Designing a nanobody against a blue copper domain protein

A binder to exposed β-strands has an awkward chemical problem: it must find a grip on a fairly shallow surface while compensating every polar group it strips of water. This site, on a blue (type 1) copper domain-containing protein from Acidimicrobiales, mixed negatively charged glutamates with short valines and threonines. Every structure and outcome here was computed, and none was measured in an assay.

Target sequence: MALASILALGAVGCSDDDGAVDLSKCKSVAPVDGVTELTITGKNMAFDEECFQIEPGAVEITFVNDDSGVTHNLHVTGPGEVNEATPLERGVVTHVLEVDLVEPGTYKYICDPHPKTMKGNLVVGEVPA

Starting nanobody (VHH): EVQLVESGGGLVEAGGSLRLSCVASGLTSGLRPMAWFRQVPGQEREFVSHISRGGITTYYADSVKGRFTISRDNAKNAMYLQMNELKPDDTAVYYCAAFSRFSGEIDRPSSYAFWGQGTQVTVSS

The two are predicted to dock like this:
């Protein structure tokens, strides 16, 4: 579990471990006027981004379900009892989700019907060494 | 008390341009995503364009894409719609709207909690 076995490698291994975040895959996004804006697209039963690295604060997520006729949502959970989701909707639809991610830590996002193939992380604050 | 006030509408010949403005006051909980909708009498309000709270991300209805540009100036609590290459089919009352505090589809009127009174745009010929 404690991915200590991979710390020395610094590389992505086989990863069915929810506690391990491959930071090399994370897109860094800076806030503008105090708000971090993210876009996450679901297409072909996958999210286009699987990790973001962001600062604590207000976050506006635009979720695009680009799978015509397929039901997707975006469900964000994590520190500070964050538990916010867009409705289950058939694509194509664009939905905005506003969340406050003020507590540092790793937040997760999934598509509720497809949690194994559609998942990702929002790493908030500095990454532990 | 939240108020949104549109201005800049008018009569213009086909192919012309107009710039709409929307000034917001009373939004005590901070910036919100905003949008333009338009309505022809007897029809439902039609989505025109959406802009994120920071102004970075924009979306447009297919019928206006490439001709209209949404922008905002958060220091002035203002949103704008530059409308170029106007067509008679663009004739409508244009409304600005501010998003609710939670989530919603960007192209649904029900996602927006505050609305202006509207400004008439008429494209002749």
């Amino acid at each position: 579990m404690a991915l200590a076995s991979i710390l020395a490698l610094g590389a992505v291994g086989c990863s069915d471990d929810d506690g391990a975040v491959d930071l090399s895959k994370c897109k860094s996004v800076a806030p503008v006027d105090g708000v971090t804006e993210l876009t996450i697209t679901g297409k072909n039963m996958a999210f286009d981004e699987e990790c973001f690295q962001i600062e604590p604060g207000a976050v506006e997520i635009t979720f695009v379900n680009d799978d015509s006729g397929v039901t997707h949502n975006l469900h964000v959970t994590g520190p500070g009892e964050v538990n916010e989701a867009t409705p289950l909707e058939r694509g194509v639809v664009t939905h905005v989700l506003e969340v406050d991610l003020v507590e540092p830590g790793t937040y997760k996002y999934i598509c509720d019907p497809h949690p194994k193939t559609m998942k990702g992380n929002l790493v908030v604050g500095e990454v532990p060494a | 008390e939240v108020q949104l006030v549109e201005s800049g509408g008018g009569l213009v010949e086909a192919g012309g341009s107009l710039r709409l403005s929307c000034v917001a006051s009373g939004l005590t909980s901070g910036l919100r995503p905003m949008a333009w909708f338009r309505q022809v009498p007897g029809q439902e309000r039609e989505f025109v364009s959406h802009i994120s709270r920071g102004g970075i991300t924009t979306y447009y209805a297919d019928s206006v894409k490439g001709r209209f540009t949404i922008s905002r100036d958060n220091a002035k609590n203002a949103m704008y719609l530059q409308m170029n290459e106007l067509k008679p089919d663009d004739t409508a009352v244009y409304y600005c709207a501010a998003f609710s505090r939670f989530s919603g589809e960007i192209d649904r009127p029900s996602s927006y909690a505050f609305w202006g009174q509207g400004t008439q745009v008429t494209v002749s010929s």

Residues are numbered sequentially along each chain, without an antibody numbering scheme. The starting binder relied mainly on two loops. In CDR2, Ser52 and Gly54 hydrogen-bonded to target Glu37. In CDR3, Gly104 and Ile106 paired backbone to backbone with target Val96 and Thr94. Each step was built on, and compared with, the best design so far, called the reference.

1. Ser52Gly sent predicted affinity sharply up. The serine's hydrogen bond to target Glu37 disappeared, but the backbones of binder Gly55, Ile56 and Thr57 all gained bonds to that glutamate. Removing the side chain probably let CDR2 close around the carboxylate, a good acceptor for backbone NH groups. This variant became the reference.

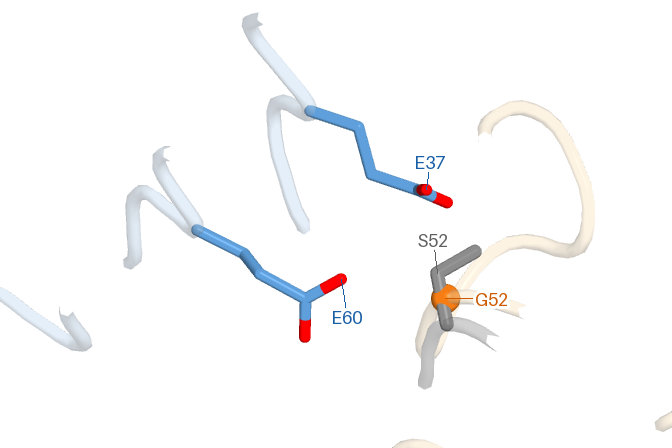
Ser52Gly beside target Glu37 and Glu60, with the old side chain gray, the new residue orange and target residues blue. Dashes in these pictures mark polar contacts in a single prediction; only those that persist from model to model count as bonds in the text.

2. With Gly54His, predicted affinity diminished greatly against the reference. Gly54 had bonded to target Glu37 through its backbone, whereas the variant could not be placed reliably on the target. Glycine adopts backbone angles that strain other residues, which this turn may have required. Gly54 stayed.

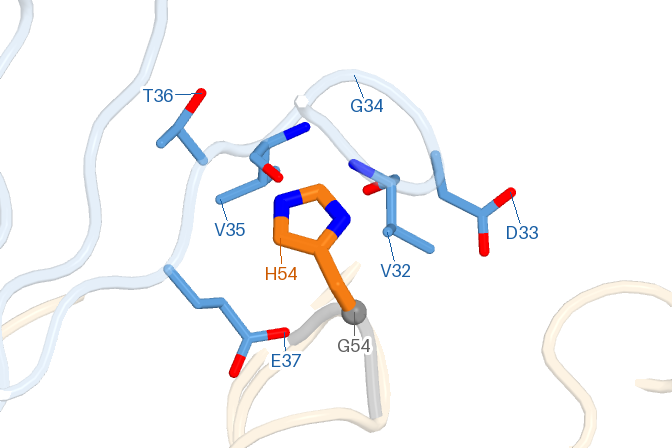
Gly54His laid onto the earlier design's pose, near target Val32 through Glu37.

3. Set against the reference, Gly52Asp showed far inferior modelled binding and was dropped. Gly52 had lightly brushed target Glu37 and Glu60, and the variant had no dependable binding orientation. Aspartate plausibly crowded the loop while bringing negative charge close to both carboxylates.

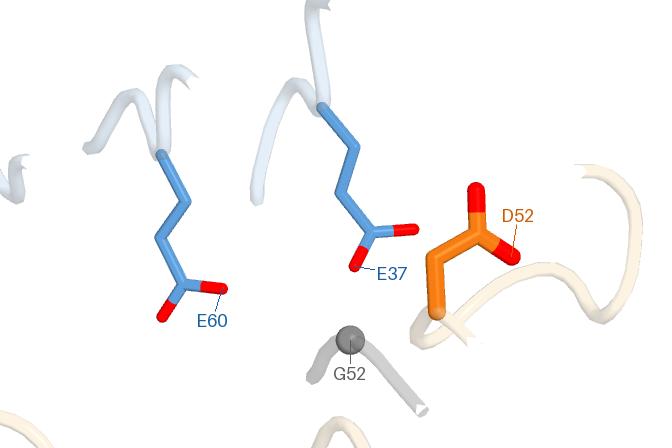
Gly52Asp with target Glu37 and Glu60.

4. According to the prediction, Gly104Tyr made the binder better at holding the target. This CDR3 position kept its backbone pairing with target Val96 and exchanged a hydrogen bond to target His95 for packing against Thr86, Pro87 and His95. Binder Arg108 gained a salt bridge to target Glu89, while binder Ser103 and Glu105 lost some packing. The ring probably helped by covering surface that glycine could not reach, and it was carried forward.

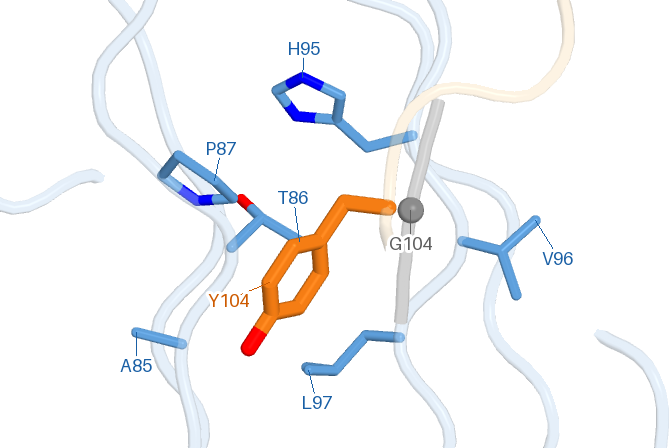
Gly104Tyr with target Thr86, Pro87, His95 and Val96.

5. Tyr104Asn was computed to bind far worse than the reference and was discarded. Asparagine still met target Pro87 and His95, and even added a hydrogen bond to the target's Val96 backbone. However, it no longer reached target Thr86, and binder Ile106 lost its backbone pairing with target Thr94. An extra polar bond apparently could not offset those losses.

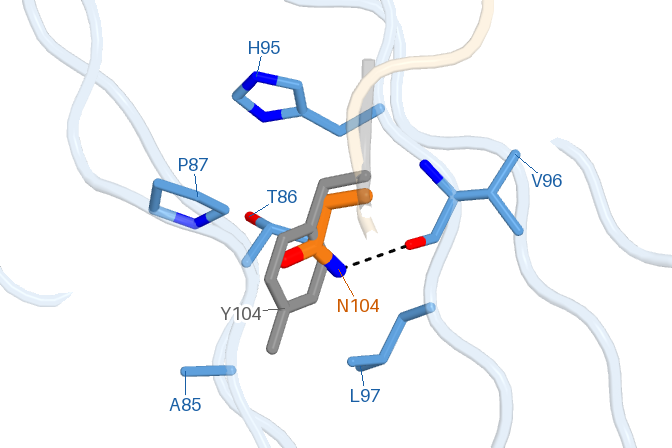
Tyr104Asn with target Thr86, Pro87, His95 and Val96.

6. Gly55Thr/Glu105Gln sent predicted affinity sharply down, and neither substitution was kept. Thr55 retained the backbone bond to target Glu37, but binder Ile56 stopped packing against that residue. Gln105 removed a negative charge near target Glu89 and added contact with target Val93. That looked favorable, making CDR2 distortion the likelier cause, although the pair could not establish it.

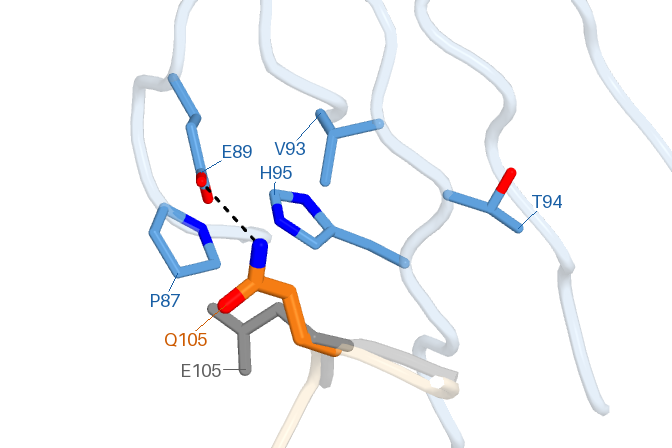
Glu105Gln with target Glu89, Val93 and His95.

7. With Tyr104Phe, predicted affinity stayed near that of the reference. Phenylalanine reproduced the packing against target Thr86, Pro87 and His95 and the backbone pairing with target Val96, suggesting that the ring mattered more than its hydroxyl. The reference kept tyrosine.

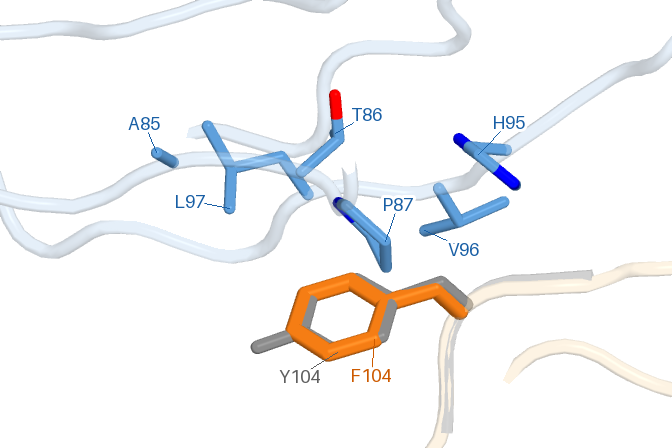
Tyr104Phe with target Thr86, Pro87, His95 and Val96.

8. Compared with the reference, Phe99Ser was about equal in modelled binding and was not adopted. This CDR3 position lost its contact with target Val96, and binder Tyr104 lost its packing too. Meanwhile, target Glu98 gained a salt bridge from binder Arg32, plus backbone pairing and packing from binder Phe102. The loop seemed to trade one set of contacts for another.

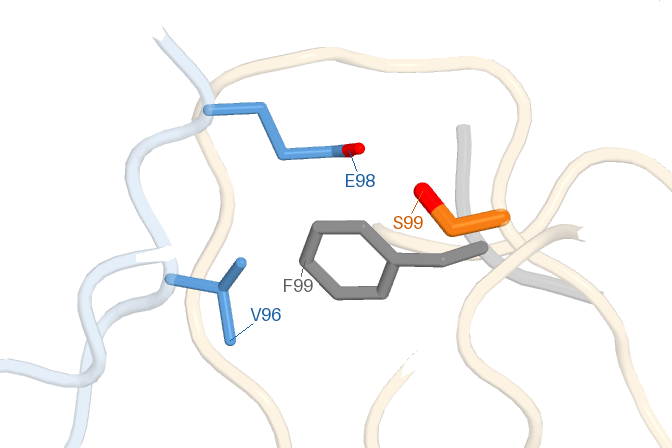
Phe99Ser with target Val96 and Glu98.

9. By prediction, Arg108Lys left the binder no better or worse at holding the target. Lysine kept the positive charge in CDR3 but lost the salt bridge to target Glu89, while binder Glu105 gained packing against target Val93. The bridge may have been worth little, as is common where water competes for charges. Arg108 remained.

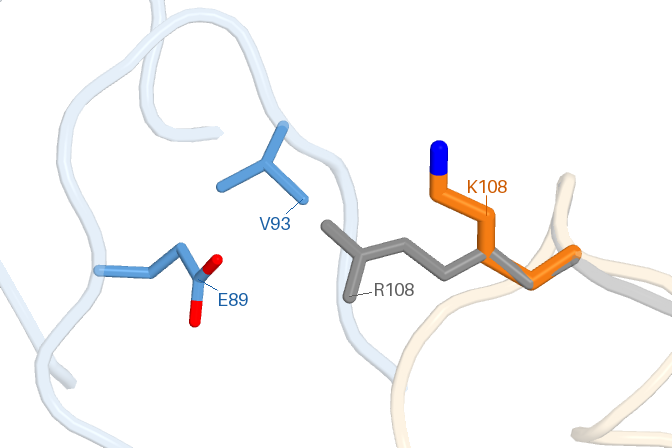
Arg108Lys with target Glu89 and Val93.

10. Ser103Asn/Tyr104Phe came out worse than the reference in computed binding and was set aside. Residue 103 only grazed target Val96 before and after, and Phe104 preserved the ring's contacts. Since Tyr104Phe alone had been neutral, the loss pointed to Asn103 or the combination, but the contacts did not explain it.

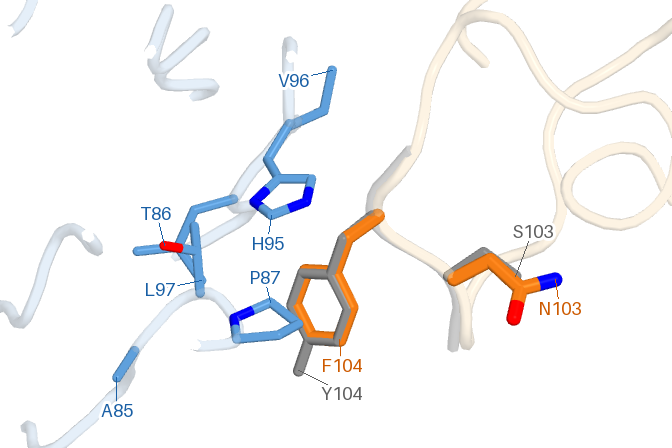
Ser103Asn/Tyr104Phe with target Thr86, Pro87, His95 and Val96.

11. Gly55Leu took predicted affinity far down and was rejected. Leucine kept the backbone bond to target Glu37 and reached target Val32, yet binder Ile56 lost its packing against the glutamate, as it had with Thr55. A side chain here probably disturbed the CDR2 turn by more than a new hydrophobic contact could repay.

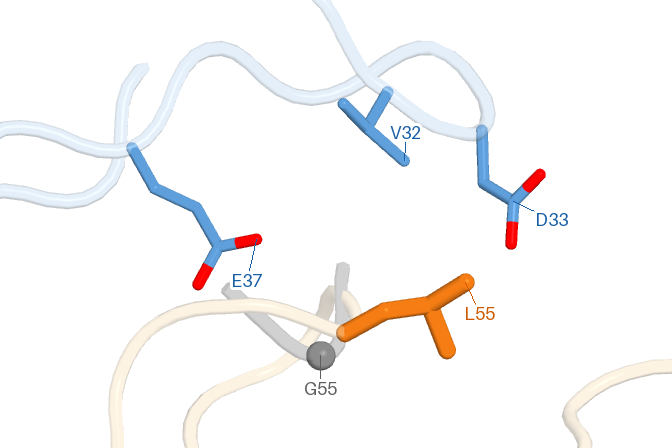
Gly55Leu with target Val32, Asp33 and Glu37.

12. With Arg53Gly/Ile106Val, expected affinity diminished greatly, so the reference stood. Gly53 kept a backbone bond to target Glu60 but lacked arginine's packing against target Val35 and Glu60 and its salt bridge to target Glu98. The shorter Val106 held target Thr94 but no longer reached target Val96. Either truncation could have been costly, despite new contact between binder Pro33 and target Glu60.

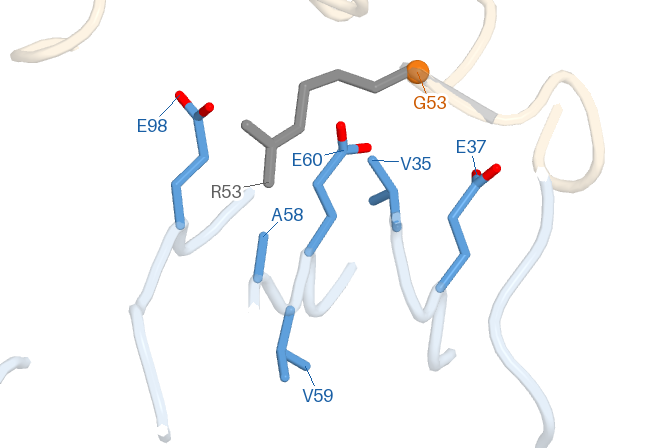
Arg53Gly with target Val35, Glu60 and Glu98.

13. Set against the reference, Tyr59Phe/Ser100Gly showed superior modelled binding, and both substitutions were carried forward. In CDR2, Tyr59 had only skimmed target Thr94, whereas Phe59 lay against target Thr62, Val64 and Thr94. Residue 100 in CDR3 made no lasting target contact in either form, and binder Arg32 gained a salt bridge to target Glu98. Losing the hydroxyl may have let the ring settle among methyl groups, or glycine may have relaxed CDR3; their shares were not separated.

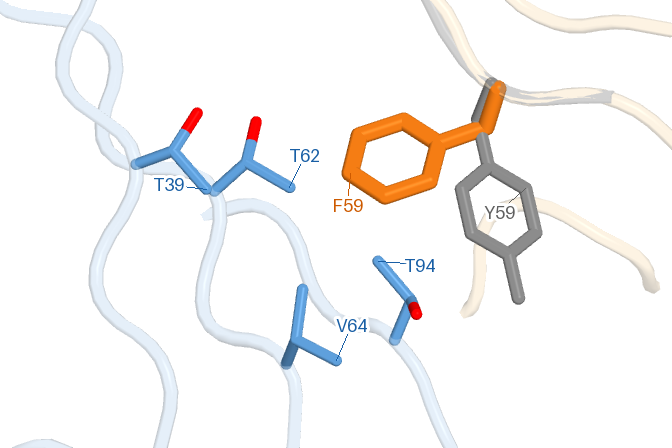
Tyr59Phe with target Thr62, Val64 and Thr94.

14. Gly55Ile/Tyr104Glu was computed to bind far worse than the new reference and was dropped. Ile55 reached target Val32, but binder Gly54 lost its bond to target Glu37. Glu104 gave up the ring's packing and the backbone pairing with target Val96, and the salt bridges from binder Arg32 and Arg108 vanished. Both a crowded turn and added negative charge on an acidic surface were plausible causes.

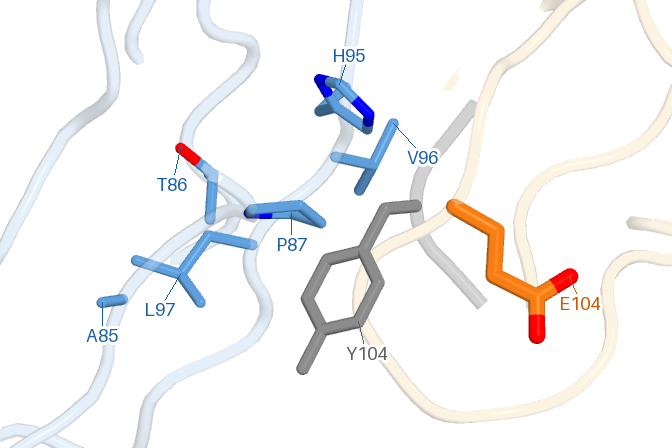
Tyr104Glu with target Thr86, Pro87, His95 and Val96.

15. Thr57Ser left predicted affinity essentially flat. Serine preserved both the backbone and side-chain hydrogen bonds to target Glu37, losing only the packing against target Thr62. The methyl group of this CDR2 threonine therefore seemed dispensable, although the reference kept it.

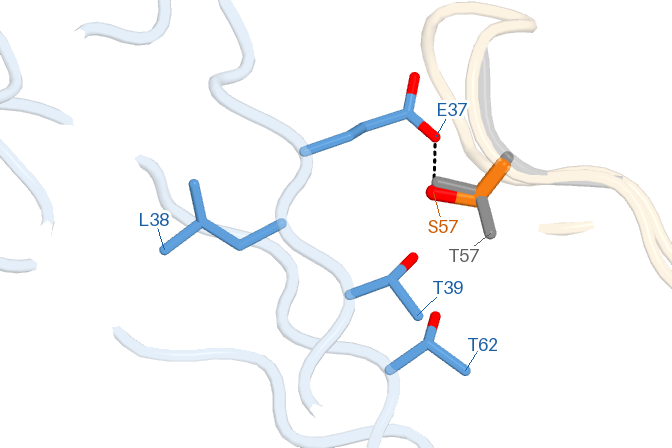
Thr57Ser with target Glu37 and Thr62.

16. With Gly52Gln, predicted affinity fell far below that of the reference. Glutamine rested against target Glu37 and hydrogen-bonded to target Thr62, while binder Thr57 lost its packing there. Because this neutral side chain fared badly, as aspartate had, lack of room was a likelier common cause than charge. Gly52 stayed.

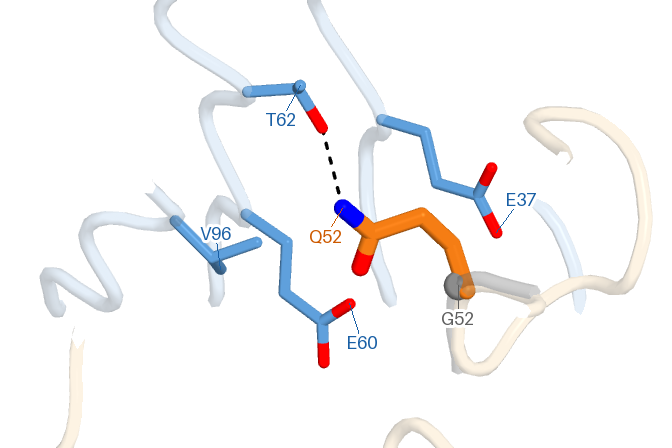
Gly52Gln with target Glu37, Glu60 and Thr62.

17. Compared with the reference, Arg32Tyr/Thr57Val was far inferior in modelled binding and was not kept. In CDR1, Tyr32 offered nothing steady in place of the salt bridge to target Glu98. Val57 kept its backbone bond to target Glu37 but set a nonpolar group where a hydroxyl had bonded. Binder Arg108 also lost its bridge to target Glu89. Leaving a carboxylate short of a donor was probably costly, but neither substitution was tested alone.

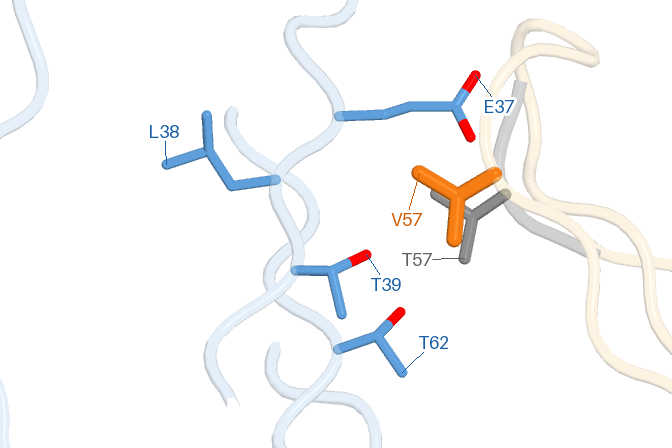
Thr57Val with target Glu37 and Thr62.

The best design came from step 13 and carried Ser52Gly/Tyr59Phe/Ser100Gly/Gly104Tyr. It was predicted to bind far better than the start, with a confidently modelled interface.

Final sequence: EVQLVESGGGLVEAGGSLRLSCVASGLTSGLRPMAWFRQVPGQEREFVSHIGRGGITTFYADSVKGRFTISRDNAKNAMYLQMNELKPDDTAVYYCAAFGRFSYEIDRPSSYAFWGQGTQVTVSS

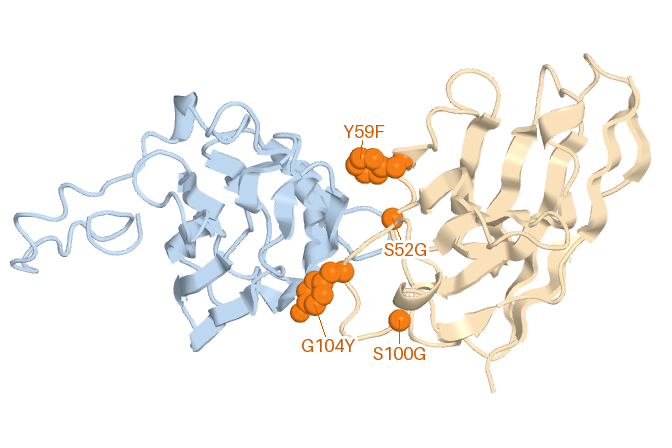
The whole final complex, with the target pale blue, the binder pale orange and side chains that differ from the start as orange spheres.

Against this target, the predictions favored a compact CDR2 that surrounded target Glu37 with backbone hydrogen bonds from binder residues 54 to 57. That meant glycine at 52, 54 and 55, and probably a hydroxyl at 57, from threonine or serine. Binder Phe59 covered target Thr62, Val64 and Thr94, while binder Arg53 bridged to target Glu60 and Glu98, and binder Arg32 to the latter. These last three positions were only ever changed in pairs, so their individual worth remained uncertain.

In CDR3, the predictions favored backbone pairing from binder positions 104 and 106 to target Val96 and Thr94, with tyrosine or phenylalanine at 104 against target Thr86, Pro87 and His95. Binder positions 99 and 108 each tolerated the one replacement tried. The changes to avoid were side chains at the CDR2 glycines and smaller polar residues in place of the ring at 104, even when they offered a new contact.